# Mutating a minibinder against protoporphyrinogen IX dehydrogenase

A tryptophan, with its broad indole ring, stood at one end of a helical stretch rich in methionine and lysine on the target, protoporphyrinogen IX dehydrogenase [quinone] from Pseudomonadota. Against this surface lay a helical minibinder of 69 residues. All structures and effects on binding described here came from structure prediction, and are plausible estimates rather than measurements.

Target sequence: MKSVLVLYYSHGGHTARIARRIWETIIAEGHKADLMGIVEADREGVDWNKYDTVIIGCAVIYGKMNRELVAFVNRFKAVLDAKATSFFSVSLIARAEAKCTPEGNLYTRKFLENNPWKPKDAHCFAGKVDYPNWGWLDTKAIQMIMKMTKGPTEPTAIIDYTNWDDVPEYARHCLTLQA

Starting binder: DKTLAEELEEVASDDDYDDESKLAFLKVIHDALNEILEDEDLDPDDRAEFEELLAMVKKFIEEFKERLS

A model of the two together, with the target as the first chain:
């Protein structure tokens, strides 16, 4: 039986939804798990001795990983290096199959290559287009990128690109990881 | 029906947004274009358009970096 921390940064809630499904899957598999957002983890701290496995997820916003989450994992690098760890990213470019791997996803690849903390495992999920819930400049940037890649630009579009069958499969894979 | 170049110019000239926000926007477009242009099977007409757009984006990035310095 494993004891898992699922830690995430989410901007608009979609990464939180993925993280929750991972947490639910781990509980359903008969293991212990806690789910924490990065703000809560920073504010309240983490009792690291509770967990043998840590899954860390980050939404990619404007091509960047969240600075607070990056600072957090590097602050606790020594603790995390002693545990079974996986990192997952959530990005819109991962809607393309070739970009839905750590090697093919520019933003994930750059993070894994350049960041001091190195997870034992990595994964990519496609995100969600949610234009009505975004600011004007964010919407404009994604609309232009979608035009270039033949994707949806309608300003009322809400399209979930996440492969929701992959999420519990990833969660079960994480239960096999070793320190 | 605006071209991508016309849309880019509209954002760059929109006084409702500050120079730092515009620079962040331009960097997103820049990175996306570089990735898209790595596709060897990209339609030649699209490649020509995106290469022109990338040149415009680089020019705007330089201009806004200078204004912010």
């Amino acid at each position: 039986m494993k004891s898992v921390l699922v830690l995430y940064y989410s901007h608009g809630g979609h990464t939180a939804r993925i993280a929750r499904r991972i947490w639910e899957t781990i509980i359903a598999e008969g293991h212990k798990a806690d789910l924490m957002g990065i703000v809560e983890a920073d504010r309240e701290g983490v009792d690291w001795n509770k967990y043998d496995t840590v899954i860390i997820g980050c939404a990619v916003i404007y091509g960047k990983m969240n600075r607070e989450l990056v600072a957090f994992v590097n602050r606790f690098k020594a603790v995390l290096d002693a545990k079974a760890t996986s990192f997952f990213s959530v990005s819109l470019i991962a809607r393309a199959e070739a970009k839905c791997t750590p090697e093919g996803n520019l933003y994930t690849r750059k993070f894994l290559e350049n960041n001091p903390w190195k997870p034992k495992d990595a994964h990519c999920f496609a995100g969600k287009v949610d234009y009505p819930n975004w600011g004007w400049l964010d919407t404009k940037a994604i609309q232009m990128i979608m035009k270039m890649t033949k994707g949806p630009t309608e300003p009322t579009a809400i399209i979930d690109y996440t492969n929701w069958d992959d999420v519990p499969e990833y969660a079960r894979h994480c239960l096999t990881l070793q320190a | 029906d605006k071209t991508l170049a016309e849309e880019l110019e509209e954002v760059a000239s929109d006084d409702d947004y500050d120079d730092e926000s515009k620079l962040a926007f331009l960097k997103v477009i820049h990175d996306a274009l570089n990735e898209i242009l790595e596709d060897e099977d990209l339609d030649p007409d699209d490649r020509a358009e995106f290469e022109e757009l990338l040149a415009m984006v680089k020019k705007f990035i330089e201009e806004f970096k200078e204004r912010l310095s």

In the starting model, the binder's first helix brought Leu4, Glu7 and Val11 to the target. Its second helix laid Phe25, Ile29, Ala32, Leu33 and Ile36 along the target from Leu137 to Thr149, and its third contributed Asp46 and Phe50.

## Ile29Trp and Asp46Trp

The first variant placed tryptophan at two binder positions: Ile29, which rested against target Ala141, Met144 and Ile145, and Asp46, which formed a salt bridge with target Lys150. The pair was predicted to destabilize the complex greatly, and the starting design was retained.

The binder could no longer be placed reliably. Crowding at position 29 and loss of the salt bridge were both plausible causes, which this variant could not separate.

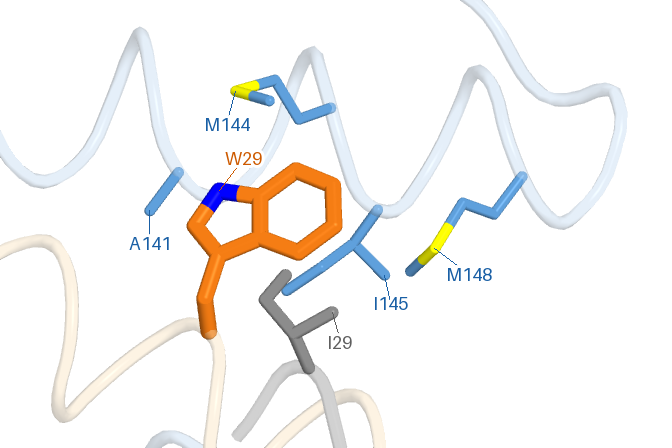
Binder Ile29Trp, with the old side chain in gray, the new one in orange, and target Ala141, Met144, Ile145 and Met148 in blue. Here and below, any dashes link polar atoms that lie close in one sampled model; only those that persist from model to model count as bonds in the text.

## Phe25Gly

Phe25, in the binder's second helix, touched target Leu137, Lys140, Ala141 and Met144. Its mutation to glycine was predicted to destabilize the complex and was not kept.

No dependable binding arrangement emerged. Glycine removes the entire ring and also favors helices poorly, so the mutation probably cost both buried surface and local order.

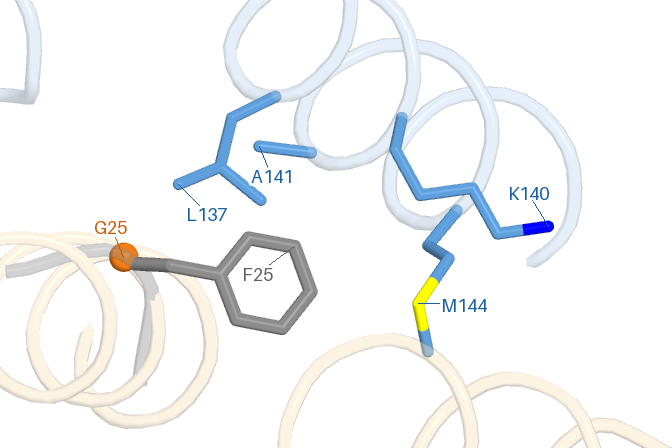
Binder Phe25Gly, overlaid on the earlier design's pose, with target Leu137, Lys140, Ala141 and Met144.

## Glu20Ala

Alanine next replaced binder Glu20, a second-helix residue with no persistent target contact. The predicted stability of the complex was essentially unchanged, and the starting design stayed in place.

Ala20 made no lasting contact either, which suggested that the position lay outside the interface.

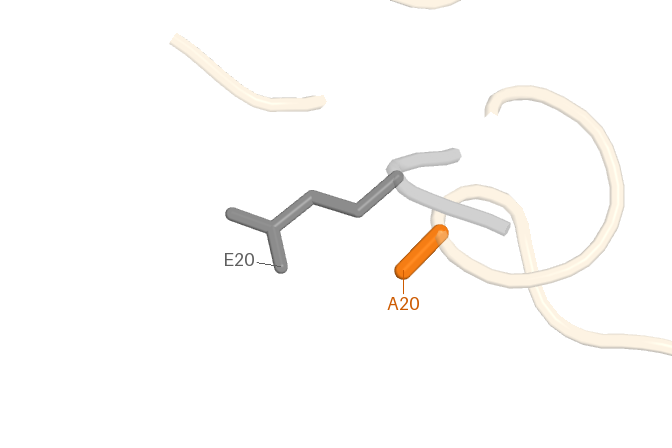
Binder Glu20Ala, with no target residue near enough to be drawn.

## Tyr17Glu

In the loop between the binder's first two helices, Tyr17 lay against target Trp136 and Leu137. Glutamate at this position was predicted to stabilize the complex, and the variant became the best design so far.

Glu17 kept both neighbors. Elsewhere, binder Glu10 and Val11 gained contact with target Trp136, and Glu10 formed a salt bridge with target Lys140. The methylene groups of glutamate can cover some nonpolar surface, and removing the bulkier ring may have let the first helix settle closer.

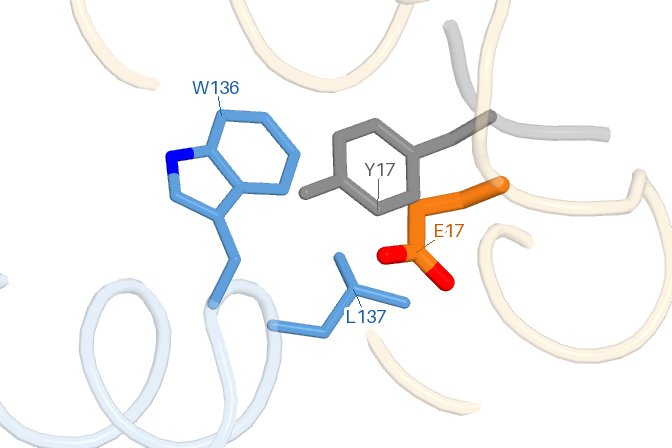
Binder Tyr17Glu beside target Trp136 and Leu137.

## Val11Leu and Ile36Gly

Binder Val11, which met target Trp136 and Lys140, became leucine, while binder Ile36, which met target Met148 and Thr149, became glycine. Together they were predicted to destabilize the complex severely, and both were discarded.

The binder shifted, and neither new residue held a steady contact. Its Glu7 lost target Lys140 and Met144, and its Glu10 left Trp136, although its Glu38 gained a salt bridge with target Lys110. Extra bulk in the first helix, a gap in the second, or both could have unseated it.

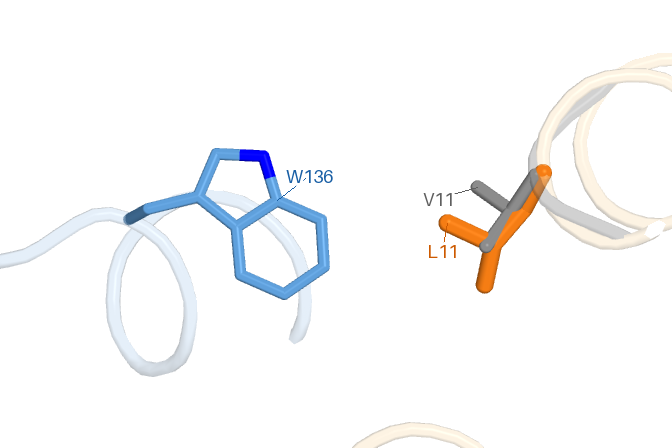
Binder Val11Leu near target Trp136, with the old binder superimposed on the new pose.

## Lys2Arg and Asp14Ser

Two binder loop residues changed together. Lys2, which made a backbone hydrogen bond with target Lys147, became arginine, and Asp14, which touched target Trp136, became serine. The complex was predicted to be about as stable as before, so neither was adopted.

Both contacts survived, perhaps because neither required a particular side chain. Arg2 sat near the like charge of target Lys140, and binder Glu35 lost its salt bridge with target Lys99, without evident net cost.

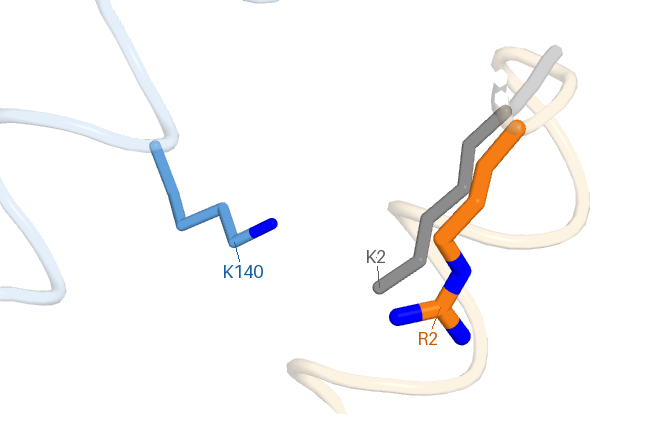
Binder Lys2Arg and target Lys140.

## Leu8Lys and Ile36Val

This variant put lysine at binder Leu8, a first-helix residue that only grazed target Met144, and valine at binder Ile36, beside target Met148 and Thr149. A large destabilization of the complex was predicted, and the Tyr17Glu design remained the best so far.

The model gave no trustworthy placement. Lysine may have disturbed the binder's own hydrophobic core, or the shorter valine may have covered the target methionine poorly. Ile36 had now changed in two unfavorable variants, but never alone.

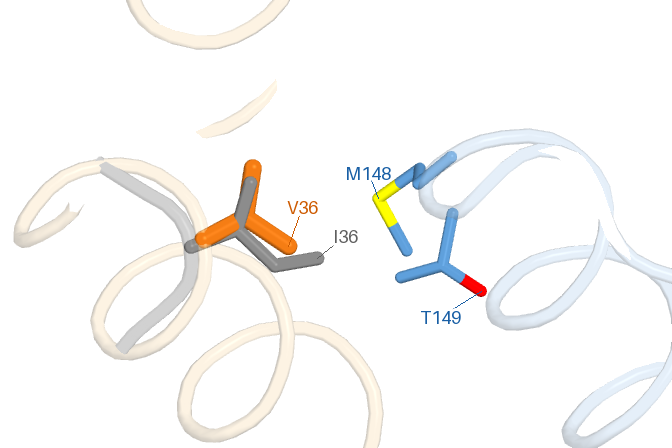
Binder Ile36Val, overlaid on the earlier design's pose, with target Met148 and Thr149.

## Asp14Ser

Serine was then tried by itself at binder Asp14, next to target Trp136. It made no appreciable difference to predicted stability and was set aside.

Ser14 still touched the indole, suggesting that one small polar residue served about as well as another.

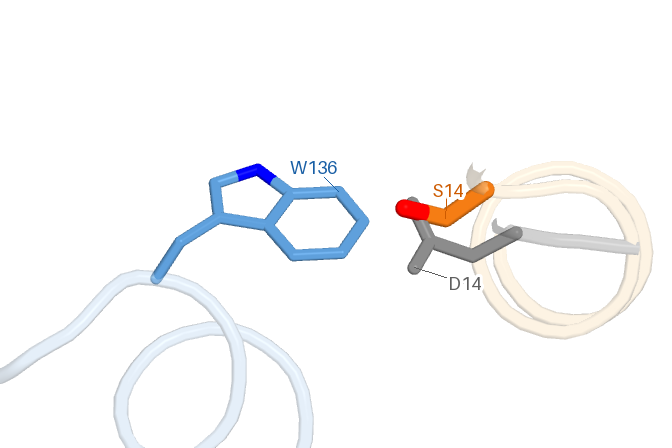
Binder Asp14Ser beside target Trp136.

## Glu35Asp

Glu35, in the binder's second helix, formed a salt bridge with target Lys99 and leaned against Leu106. Shortening it to aspartate was predicted to stabilize the complex greatly. The mutation joined Tyr17Glu in the best design so far.

Asp35 gave up the salt bridge, kept target Leu106, and both touched and hydrogen-bonded to target Tyr107. Farther away, binder Ser21 and Phe25 reached target Trp136, and binder Ala24 reached Leu137. Meanwhile binder Glu7 lost target Lys140 and Met144, and binder Glu10 lost Trp136. Holding the carboxylate one methylene closer to the backbone probably suited the tyrosine and let the second helix seat differently.

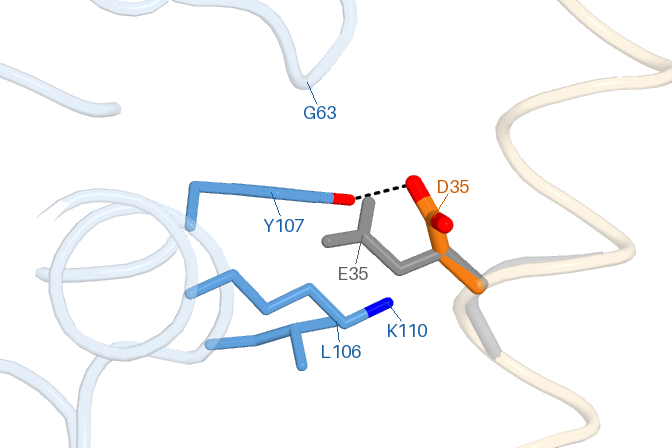
Binder Glu35Asp with target Gly63, Leu106, Tyr107 and Lys110, the old binder superimposed on the new pose.

## Glu38Met

One helical turn along, binder Glu38 paired with target Lys110. Methionine in its place was predicted neither to stabilize nor to destabilize the complex, and glutamate was retained.

Met38 lay against target Leu106 instead. The nonpolar contact apparently made up for the lost salt bridge.

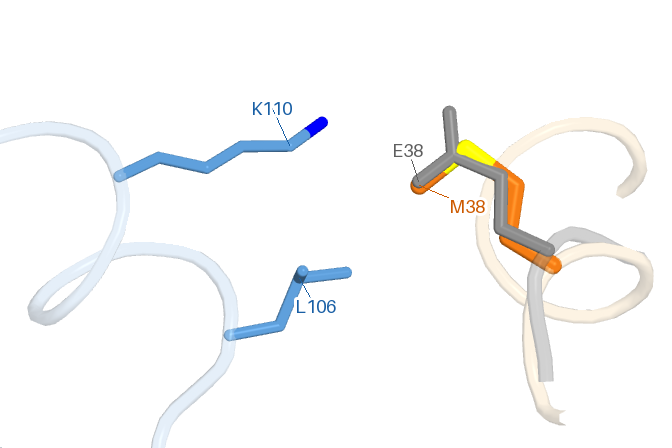
Binder Glu38Met with target Leu106 and Lys110.

## Asp35Trp

Tryptophan replaced binder Asp35, which touched target Leu106 and Tyr107 and hydrogen-bonded to the latter. According to the prediction, this destabilized the complex, so aspartate stayed.

Trp35 touched the same two residues but lacked the hydrogen bond. Of the three side chains examined here, only aspartate made that bond, which suggested that a well-placed polar group mattered more than size or charge alone.

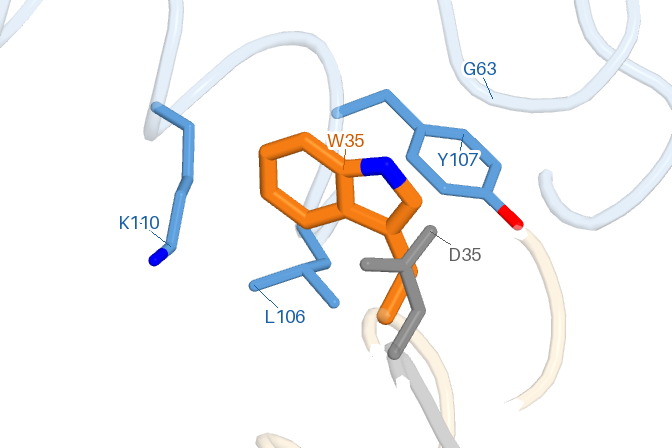
Binder Asp35Trp among target Gly63, Leu106, Tyr107 and Lys110.

## Asp14His and Val28Ile

Binder Asp14, by now only brushing target Trp136, became histidine. In the binder's second helix, Val28, which contacted target Tyr62 and Ala141, became isoleucine. The combination was predicted to stabilize the complex, and both mutations were carried forward.

His14 rested against the target tryptophan, while Ile28 kept Tyr62 but not Ala141. Binder Glu7 and Glu10 formed salt bridges with target Lys140, and Glu7 regained Met144. Binder Leu8, Ser21 and Ala24 lost their respective contacts with target Met144, Trp136 and Leu137. An imidazole against the indole, or a larger aliphatic group against the tyrosine, could have helped, but neither was tested alone.

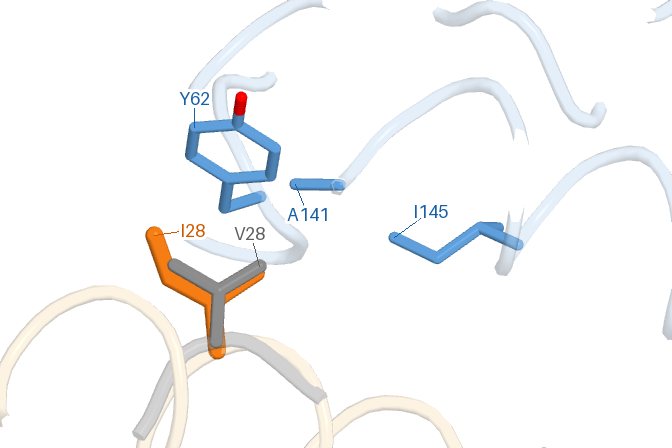
Binder Val28Ile with target Tyr62, Ala141 and Ile145.

## Ile29Trp

Binder Ile29, now in contact with target Ala141 and Met144, was mutated to tryptophan with no accompanying change. This was predicted to destabilize the complex greatly, and isoleucine was kept.

Despite its size, Trp29 touched only target Met144. The space beside the small target alanine probably accommodated isoleucine but not a rigid indole. This mutation might therefore have sufficed to explain the first variant, although the effect of Asp46Trp remained unknown.

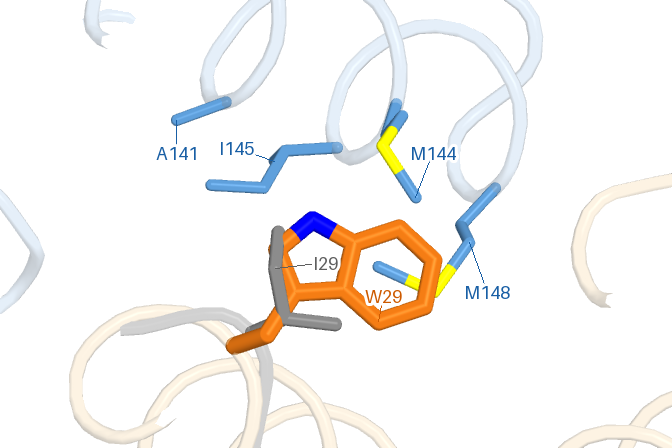
Binder Ile29Trp among target Ala141, Met144, Ile145 and Met148.

## Lys2Arg

Near the binder's amino terminus, Lys2 made its backbone hydrogen bond with target Lys147 and lay close to the positive charge of target Lys140. Arginine alone left the predicted stability much the same and was not adopted.

Arg2 preserved both the bond and the like-charge pairing, as might be expected of a conservative exchange. Binder Phe25 lost contact with target Met144, with no apparent penalty.

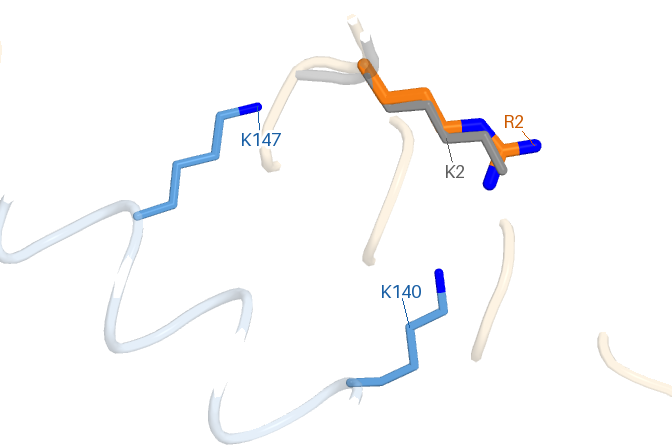
Binder Lys2Arg with target Lys140 and Lys147.

## Glu10Asp

In the binder's first helix, Glu10 formed a salt bridge with target Lys140. When it was shortened to aspartate, little change in the stability of the complex was predicted, and glutamate remained.

Asp10 had no persistent partner, and binder Phe25 again lost target Met144. The salt bridge seemed dispensable, perhaps because binder Glu7 engaged the same lysine.

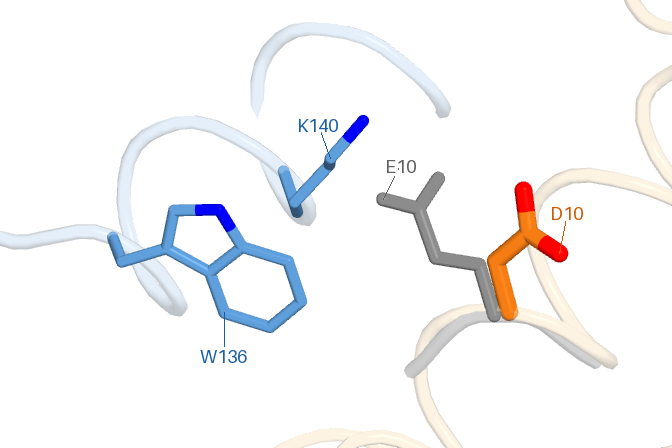
Binder Glu10Asp with target Trp136 and Lys140.

## The final design: Asp14His, Tyr17Glu, Val28Ile and Glu35Asp

The best design overall carried these four mutations. Together they were predicted to stabilize the complex greatly relative to the start, and the interface was modelled with confidence.

Final binder: DKTLAEELEEVASHDDEDDESKLAFLKIIHDALNDILEDEDLDPDDRAEFEELLAMVKKFIEEFKERLS

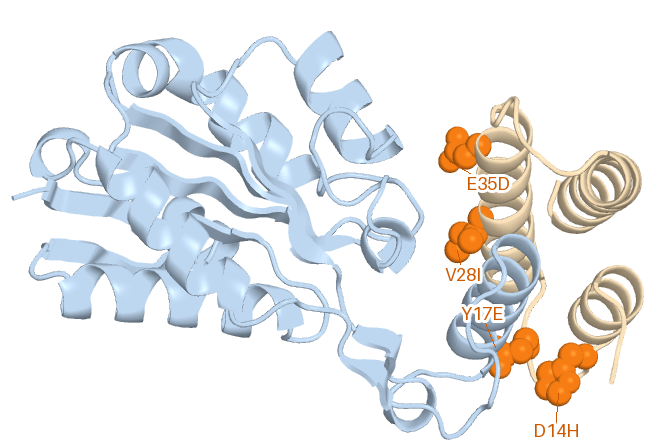
The whole final complex, with the target in pale blue, the binder in pale orange, and the side chains that differ from the start as orange spheres.

## What the target wanted from a binder

The predictions favored a nonpolar face fitted to the target helix bearing Ala141, Met144, Ile145 and Met148. On the binder, single mutations supported a large hydrophobic side chain such as phenylalanine at position 25 and a medium aliphatic one at 29. Binder Leu4, Ala32, Leu33, Ile36 and Phe50 completed that face, although their individual contributions were not isolated.

At one edge, the predictions preferred aspartate at binder position 35, within hydrogen-bonding reach of target Tyr107. At the other, they preferred glutamate to tyrosine at binder position 17, beside target Trp136. Binder His14 and Ile28, against target Trp136 and Tyr62, were favored as a pair. Acidic binder residues at 7, 10, 31, 38 and 46 met the surrounding target lysines, though the salt bridges from 10 and 38 could each be given up with little predicted effect.

The predictions argued against glycine at binder position 25 and tryptophan at 29 or 35. With less certainty about which mutation was responsible, they also disfavored shrinking Ile36 while enlarging Val11 or placing a charge at Leu8.